# Shaping a nanobody against a DUF4440 protein

The starting design is a nanobody that lies across a helix and a strand of its target, a DUF4440 domain-containing protein from Polaromonas. CDR2 follows the strand, while CDR1 and CDR3 meet the helix.

Target sequence: MPSPDLEDLHDVAAATQGWIQAFNAGEVASVCALYHPEAVLWGITAPSLITTPQGLRAYFEGHCAAVPPPSIRLGAQRVRVYAGAAINTGSYTLHTRTEGQQRALPARFSFTYCKIGSDWLIVDHHSSFVPA

Starting nanobody: EVQLVESGGGLVQPGGSLRLSCAASGRTDSILFMGWYRQAPGKGRELVAGIITNSDQRGYADSVKGRFTISRDNAKNTLYLQMNSLRPEDTAVYYCAFGDPDGSSRYRGFYLYWGQGTLVTVSS

Predicted starting complex, target first:
Amino acid sequence: MPSPDLEDLHDVAAATQGWIQAFNAGEVASVCALYHPEAVLWGITAPSLITTPQGLRAYFEGHCAAVPPPSIRLGAQRVRVYAGAAINTGSYTLHTRTEGQQRALPARFSFTYCKIGSDWLIVDHHSSFVPA
Amino acid sequence: EVQLVESGGGLVQPGGSLRLSCAASGRTDSILFMGWYRQAPGKGRELVAGIITNSDQRGYADSVKGRFTISRDNAKNTLYLQMNSLRPEDTAVYYCAFGDPDGSSRYRGFYLYWGQGTLVTVSS
């Protein structure tokens, strides 16, 4: 496989950052807009696979209803690009408040993107906590 | 709040080399992308080399791959571009850019801070 195109490397990393910004802002519609209509999500708190846009929206509405809302700080990432698809695999820290205590929970993610026109949309998303 | 100053441009013969530097000041701890762009006369600005700062990944445009090397020195807060085997078509103003996710209001990636540019001329 050829090395990833520089523009694709940049654009996929930027798409991941756009997701983080939208999530951290609590902007549910903005987060959902980053997903392809056929996307699937195994969210960090979801016991089952989310397979519909309505399920995606409900999942993120649940997270963004918390007071204060949770936030994410990106850790390492590694982007790979394959003929119109891309995978970004990495780590992050989930910052939450539980019973008045701030918590920083280490976690891992994988985003799979598909290029639609000039946009990279998430088609598959998996996130999990780092095992204890 | 990030300020970038490029240096190292100049006139060089075809086949020669130059090393560009981009000194950064201000708050750079949130920067996730560092890149070199160039703009030739009458053309748009193009990305030629980039680093994803929280990865070991570096990338190059096809037109410079094998000839240009991007690197950084975090202690000096400086981004470099080593340009070897220069060709007349490499003649351009070279700009460094730092991508800050925290500065973006559009949820679409990075806000880019830009330097003022440094001219590279490759001519006999």

All structures and binding outcomes here are computed predictions, not measurements. Numbering is sequential along each chain, with no antibody scheme. Each step mutates the nanobody and is compared with the current lead, initially the starting design.

## The helix face and the neighbouring strand

Step 1. Phe33 rests against target His10, and Tyr107 against target Gln21, Ala22, Ala25, Glu27 and Ser30. What follows from Phe33→Gln and Tyr107→Gln?

Result: Predicted binding is reduced. Gln33 hydrogen-bonds to target His10, but Gln107 finds no lasting partner. The new bonding probably cannot repay the lost aromatic surface.

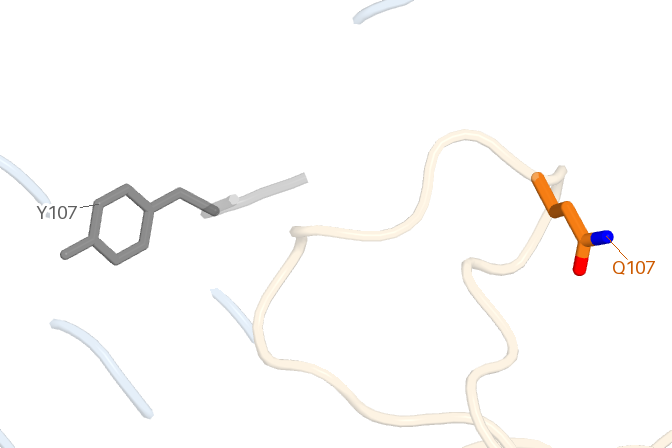
Tyr107→Gln, with the old binder overlaid on the new pose and no target residue near enough to draw; close-ups show old side chains gray, new ones orange and target residues blue. In every panel, a dashed line is a polar contact in that particular model; the text counts only contacts that most of the models share.

Step 2. Gln57 touches target Leu9, Arg78 and Val79, bonding to the backbone of Val79. Pro101 meets target Gln17, and its backbone bonds to Gln21. How do Gln57→Leu and Pro101→Tyr fare?

Result: The variant is expected to be a much weaker binder. It cannot be placed reliably on the target, so contacts offer no explanation.

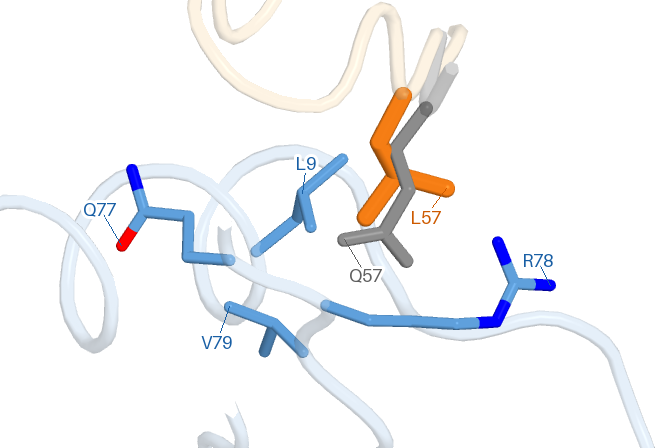
Gln57→Leu, overlaid on the earlier pose, beside target Leu9, Gln77, Arg78 and Val79.

Step 3. Gln57 lies along the target strand and Tyr107 around target Ala22. What if both become charged, through Gln57→Asp and Tyr107→Arg?

Result: Predicted affinity is far lower. Asp57 keeps the backbone bond and forms a salt bridge with target Arg78, but Arg107 makes no stable contact. Losing the tyrosine's packing may outweigh the new charge pair.

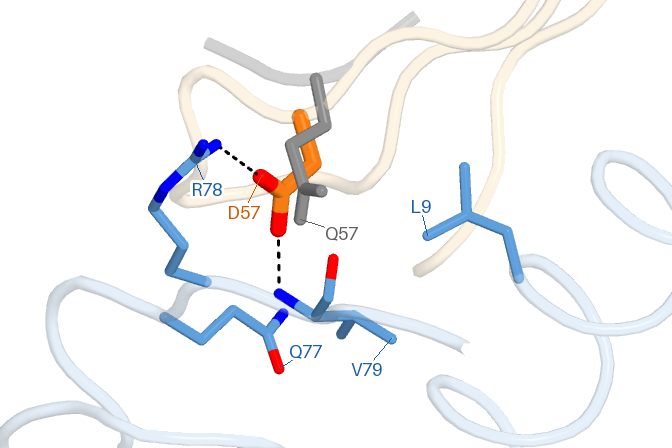
Gln57→Asp beside target Leu9, Gln77, Arg78 and Val79.

Step 4. Leu32 grazes target Gln17 and Leu74, Arg58 target Leu9, and Gly59 target Leu6 and Leu9. What do Leu32→Ile, Arg58→Phe and Gly59→His do?

Result: Predicted binding is reduced. Ile32 meets target Ala14 and Gln17, His59 covers both Leu6 and Leu9, and Phe58 goes unpartnered. The nanobody shifts, trading some hydrogen bonds for others, and no single cause stands out.

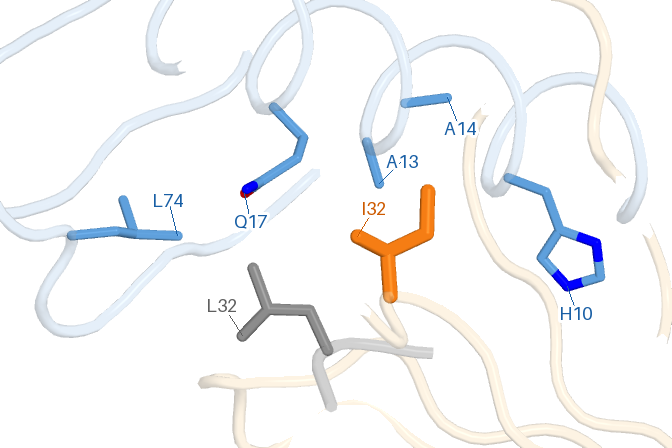
Leu32→Ile with target His10, Ala13, Ala14, Gln17 and Leu74.

Step 5. Pro101 and Tyr107 both contact target Gln21. What comes of Pro101→Tyr with Tyr107→Arg?

Result: A weaker binder is expected. In a shifted pose, Tyr101 lies on target Gln17, Gly18 and Gln21 without the old backbone bond. Arg107 again lacks a steady partner, a plausible cost.

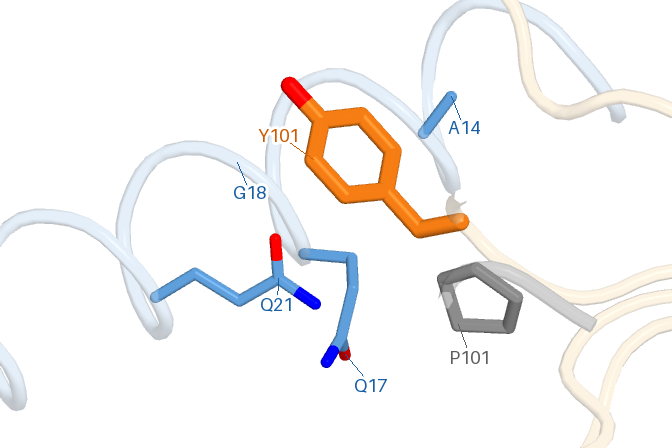
Pro101→Tyr near target Ala14, Gln17, Gly18 and Gln21, with the old binder overlaid on the new pose.

Step 6. Gln57 bonds to the backbone of target Val79, and Tyr107 covers the patch around target Ala22. How do Gln57→Met and Tyr107→Met compare?

Result: Predicted affinity is much lower, and no trustworthy pose emerges. Methionine lacks both glutamine's amide and tyrosine's ring, and either loss could matter.

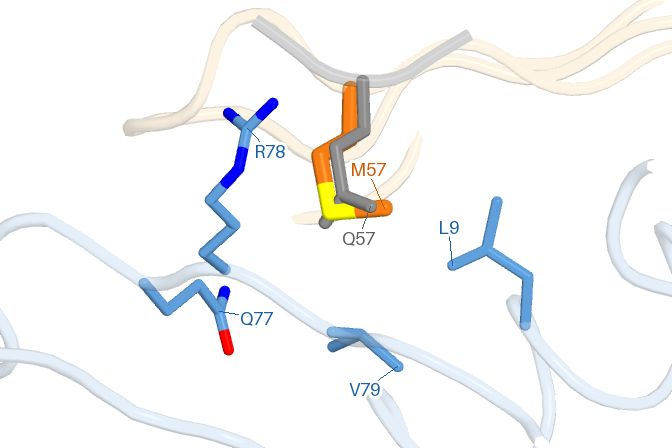
Gln57→Met beside target Leu9, Gln77, Arg78 and Val79.

Step 7. Asp56 has no regular partner, Gly59 skims target Leu6 and Leu9, and Phe110 covers target His10, Ala13, Ala14 and Gln17. What about Asp56→Glu, Gly59→Val and Phe110→Leu?

Result: Predicted binding is essentially unchanged, so the lead stays. Glu56 remains free, Val59 presses against both target leucines, and Leu110 reaches only target His10 and Ala14. Gains and losses may cancel.

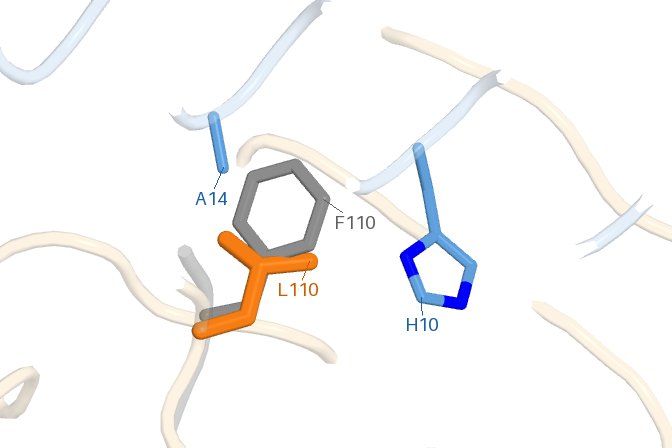
Phe110→Leu with target His10 and Ala14, the old binder overlaid on the new pose.

Step 8. Leu32 only brushes target Gln17 and Leu74, as Asp102 does target Gln21. What is the effect of Leu32→Phe and Asp102→Gly?

Result: Predicted binding is improved, and both mutations enter the current lead. Phe32 spreads over target Ala13, Ala14 and Gln17, while Gly102 stays marginal. The pose shifts, bringing Tyr107 against target Asp119. Small alanines plausibly leave room for a flat ring, though the glycine may also contribute.

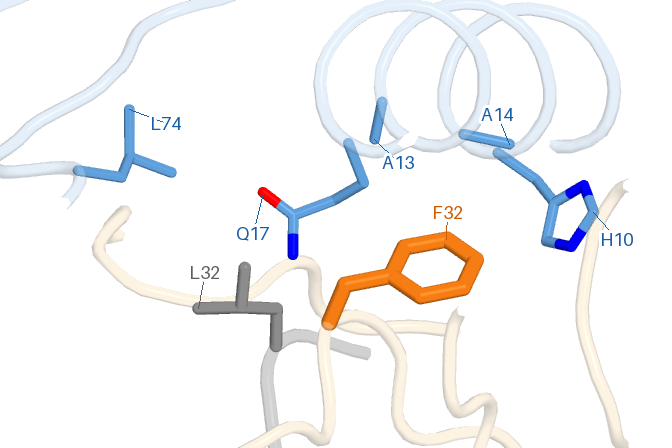
Leu32→Phe with target His10, Ala13, Ala14, Gln17 and Leu74.

## CDR2 along the strand, CDR3 by the helix

Step 9. Gln57 still contacts target Leu9, Arg78 and Val79, Arg58 grazes target Ser3 and Leu9, and Phe110 meets target His10 and Ala14. What happens with Gln57→Ser, Arg58→Thr and Phe110→Tyr?

Result: Predicted affinity is far lower. Ser57 retains only its bond to the target backbone, Thr58 stays peripheral, and Tyr110 adds a hydrogen bond to target His10. Tyr107 leaves target Asp119. Lost packing may contribute, but the size of the drop is hard to explain.

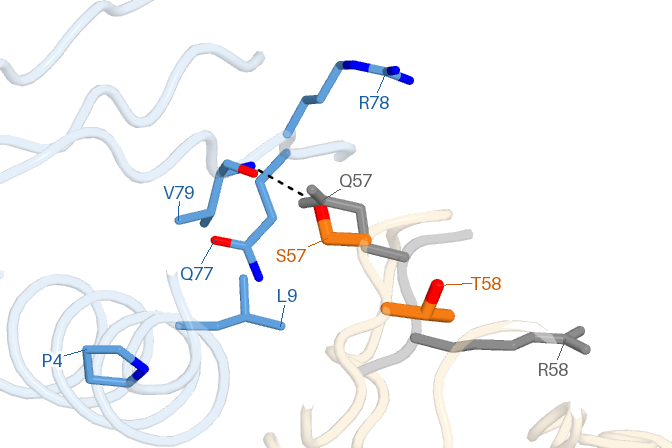
Gln57→Ser and Arg58→Thr near target Pro4, Leu9, Gln77, Arg78 and Val79.

Step 10. Ser55 sits against target Gln77 and bonds to its backbone, while the backbone of Gly103 bonds to target Gln21. Where do Ser55→Gln and Gly103→Pro lead?

Result: A much weaker binder is expected, with no dependable pose. Glutamine may crowd the strand, or proline, which is rigid and lacks a backbone NH, may distort CDR3.

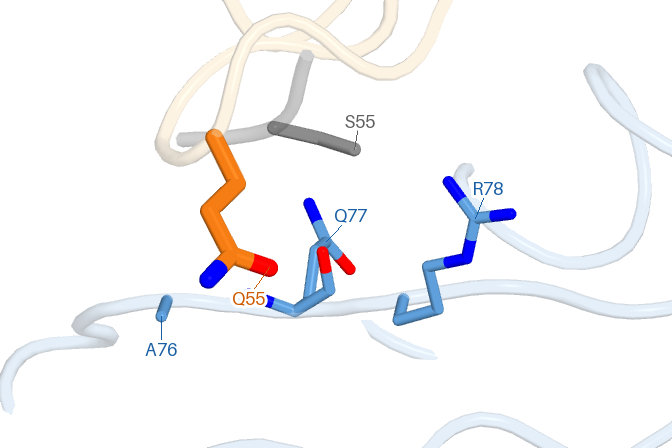
Ser55→Gln beside target Ala76, Gln77 and Arg78.

Step 11. Thr53 bonds through its backbone to target Gln77, and Pro101 now only skims target Gln17 and Gln21. What do Thr53→Ala and Pro101→Leu bring?

Result: Predicted affinity is higher, and this pair joins the lead. Ala53 keeps the backbone bond, Leu101 settles against both target glutamines, and Arg108 gains a salt bridge to target Asp119. Leucine may suit the glutamines' nonpolar stems, though its share is not isolated.

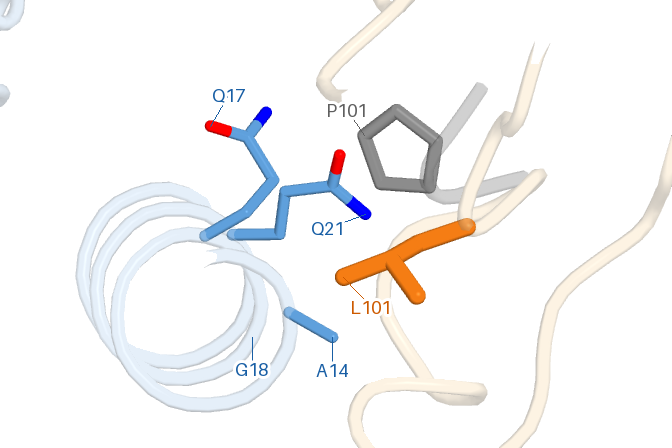
Pro101→Leu with target Ala14, Gln17, Gly18 and Gln21.

Step 12. Ile52 touches target Leu9, Ala13 and Gln77, Gln57 spans target Leu9, Arg78 and Val79, and Arg58 brushes target Leu9. How does Ile52→Pro fare alongside Gln57→Ser and Arg58→Thr?

Result: Predicted binding is improved, and all three are carried forward. Pro52 keeps target Leu9 and Ala13, Ser57 both touches and bonds to target Val79, and Thr58 remains marginal. The backbone of Gly102 gains a bond to target Gln21. Proline may brace CDR2. The serine and threonine also appeared in step 9, so their effect seems to depend on the accompanying mutations.

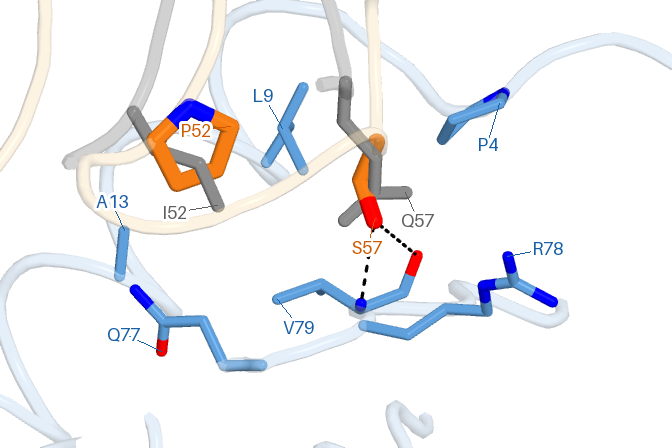
Gln57→Ser and Ile52→Pro with target Pro4, Leu9, Ala13, Gln77, Arg78 and Val79.

Step 13. The backbone of Ala53 bonds to target Gln77, and Ser57 bonds to the backbone of target Val79. What follows from Ala53→Thr and Ser57→Asp?

Result: Predicted affinity stays about level, and neither is kept. Those bonds persist. Asp57 forms a salt bridge with target Arg78 while Asp56 loses its own, so one charge pair apparently just replaces another.

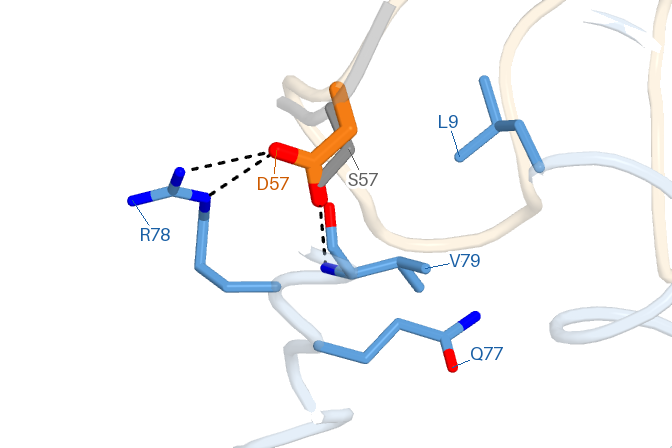
Ser57→Asp beside target Leu9, Gln77, Arg78 and Val79.

Step 14. Pro52 rests on target Leu9 and Ala13, and Leu101 on target Gln17 and Gln21. What do Pro52→Val and Leu101→Pro do?

Result: Predicted binding is reduced. Val52 additionally reaches target Gln77 and Val79, and Pro101 still meets both Gln17 and Gln21, but Asn54 loses its hold on target Gly75. Extra contact may not compensate for a less well seated CDR2.

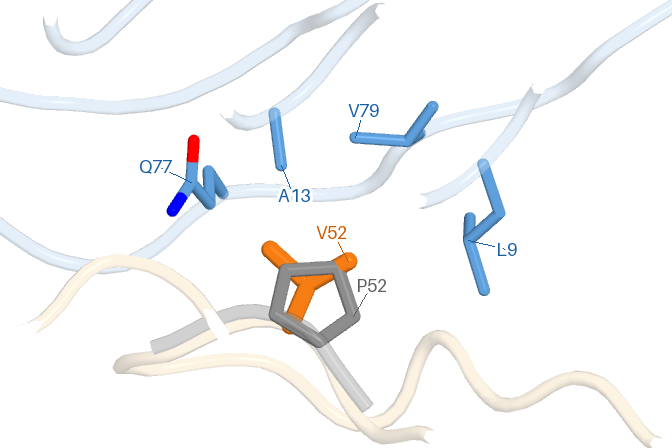
Pro52→Val with target Leu9, Ala13, Gln77 and Val79.

## CDR1 and its neighbouring loops

Step 15. Phe32 covers target His10, Ala13, Ala14 and Gln17, Phe33 meets target Leu9 and His10, and the backbone of Ala53 bonds to target Gln77. How do Phe32→Tyr, Phe33→Trp and Ala53→Gly compare?

Result: Predicted binding is about the same, and the lead stands. Tyr32 adds a hydrogen bond to target His10, Trp33 extends to target Leu6, and Gly53 keeps the backbone bond. Gly102 loses its bond to target Gln21. The helix seems to accept larger rings without clear benefit.

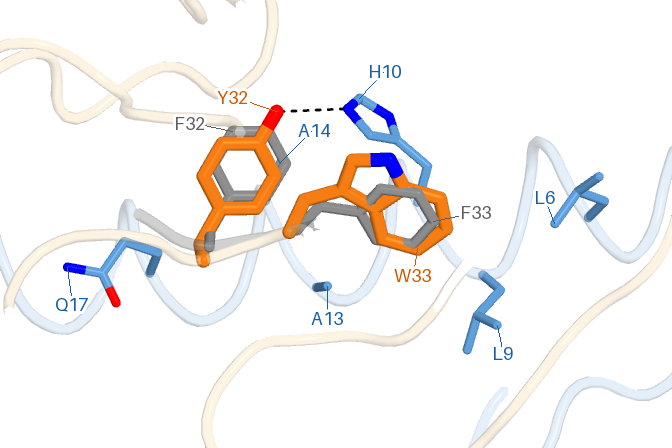
Phe32→Tyr and Phe33→Trp with target Leu6, Leu9, His10, Ala13, Ala14 and Gln17.

Step 16. Phe33 lies against target Leu9 and His10, Ser57 bonds to the backbone of target Val79, and the backbone of Ser104 bonds to target Gln21. What comes of Phe33→Gln, Ser57→Leu and Ser104→Asp?

Result: Predicted affinity is far lower, and no pose is reliable. As in steps 2 and 6, the side chain at 57 cannot hydrogen-bond to the strand, a possible cause, though the other mutations may share responsibility.

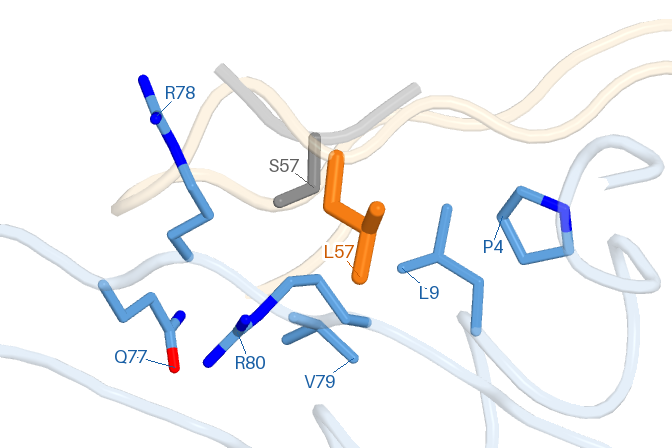
Ser57→Leu, overlaid on the earlier pose, near target Pro4, Leu9, Gln77, Arg78, Val79 and Arg80.

## The whole interface

The best design is the lead from step 12, carrying Leu32→Phe, Ile52→Pro, Thr53→Ala, Gln57→Ser, Arg58→Thr, Pro101→Leu and Asp102→Gly. Its interface is modelled confidently, and it is expected to be a much stronger binder than the start.

Final nanobody: EVQLVESGGGLVQPGGSLRLSCAASGRTDSIFFMGWYRQAPGKGRELVAGIPANSDSTGYADSVKGRFTISRDNAKNTLYLQMNSLRPEDTAVYYCAFGDLGGSSRYRGFYLYWGQGTLVTVSS

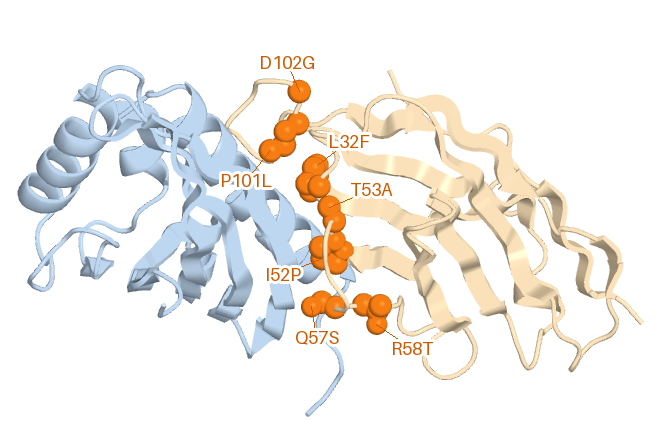
The final complex, target pale blue and nanobody pale orange, with side chains that differ from the start as orange spheres.

Mutations always came in groups, so individual preferences are inferences. On the target helix from Leu9 to Gln21, the predictions favor nonpolar cover: aromatic rings at nanobody positions 32 and 33, proline at 52, leucine at 101, and phenylalanine or possibly leucine at 110. The CDR3 backbone at Gly102 and Ser104 adds hydrogen bonds to target Gln21.

Along the target strand from Gly75 to Val79, they favor hydrogen bonding from nanobody Ala53, Asn54, Ser55 and a polar residue at 57, such as serine or aspartate. One acidic partner for target Arg78 appears sufficient.

They also favor keeping nanobody Tyr107, which ends up against target Asp11, Ala14 and Ala15 and bonds to the backbones of Ser118 and Trp120. Beside it, nanobody Arg108 pairs with target Asp119.

The changes to avoid are those seen only in variants with lower predicted affinity, notably glutamine, arginine or methionine at 107, leucine or methionine at 57, glutamine at 33, tyrosine at 101, and glutamine at 55 combined with proline at 103.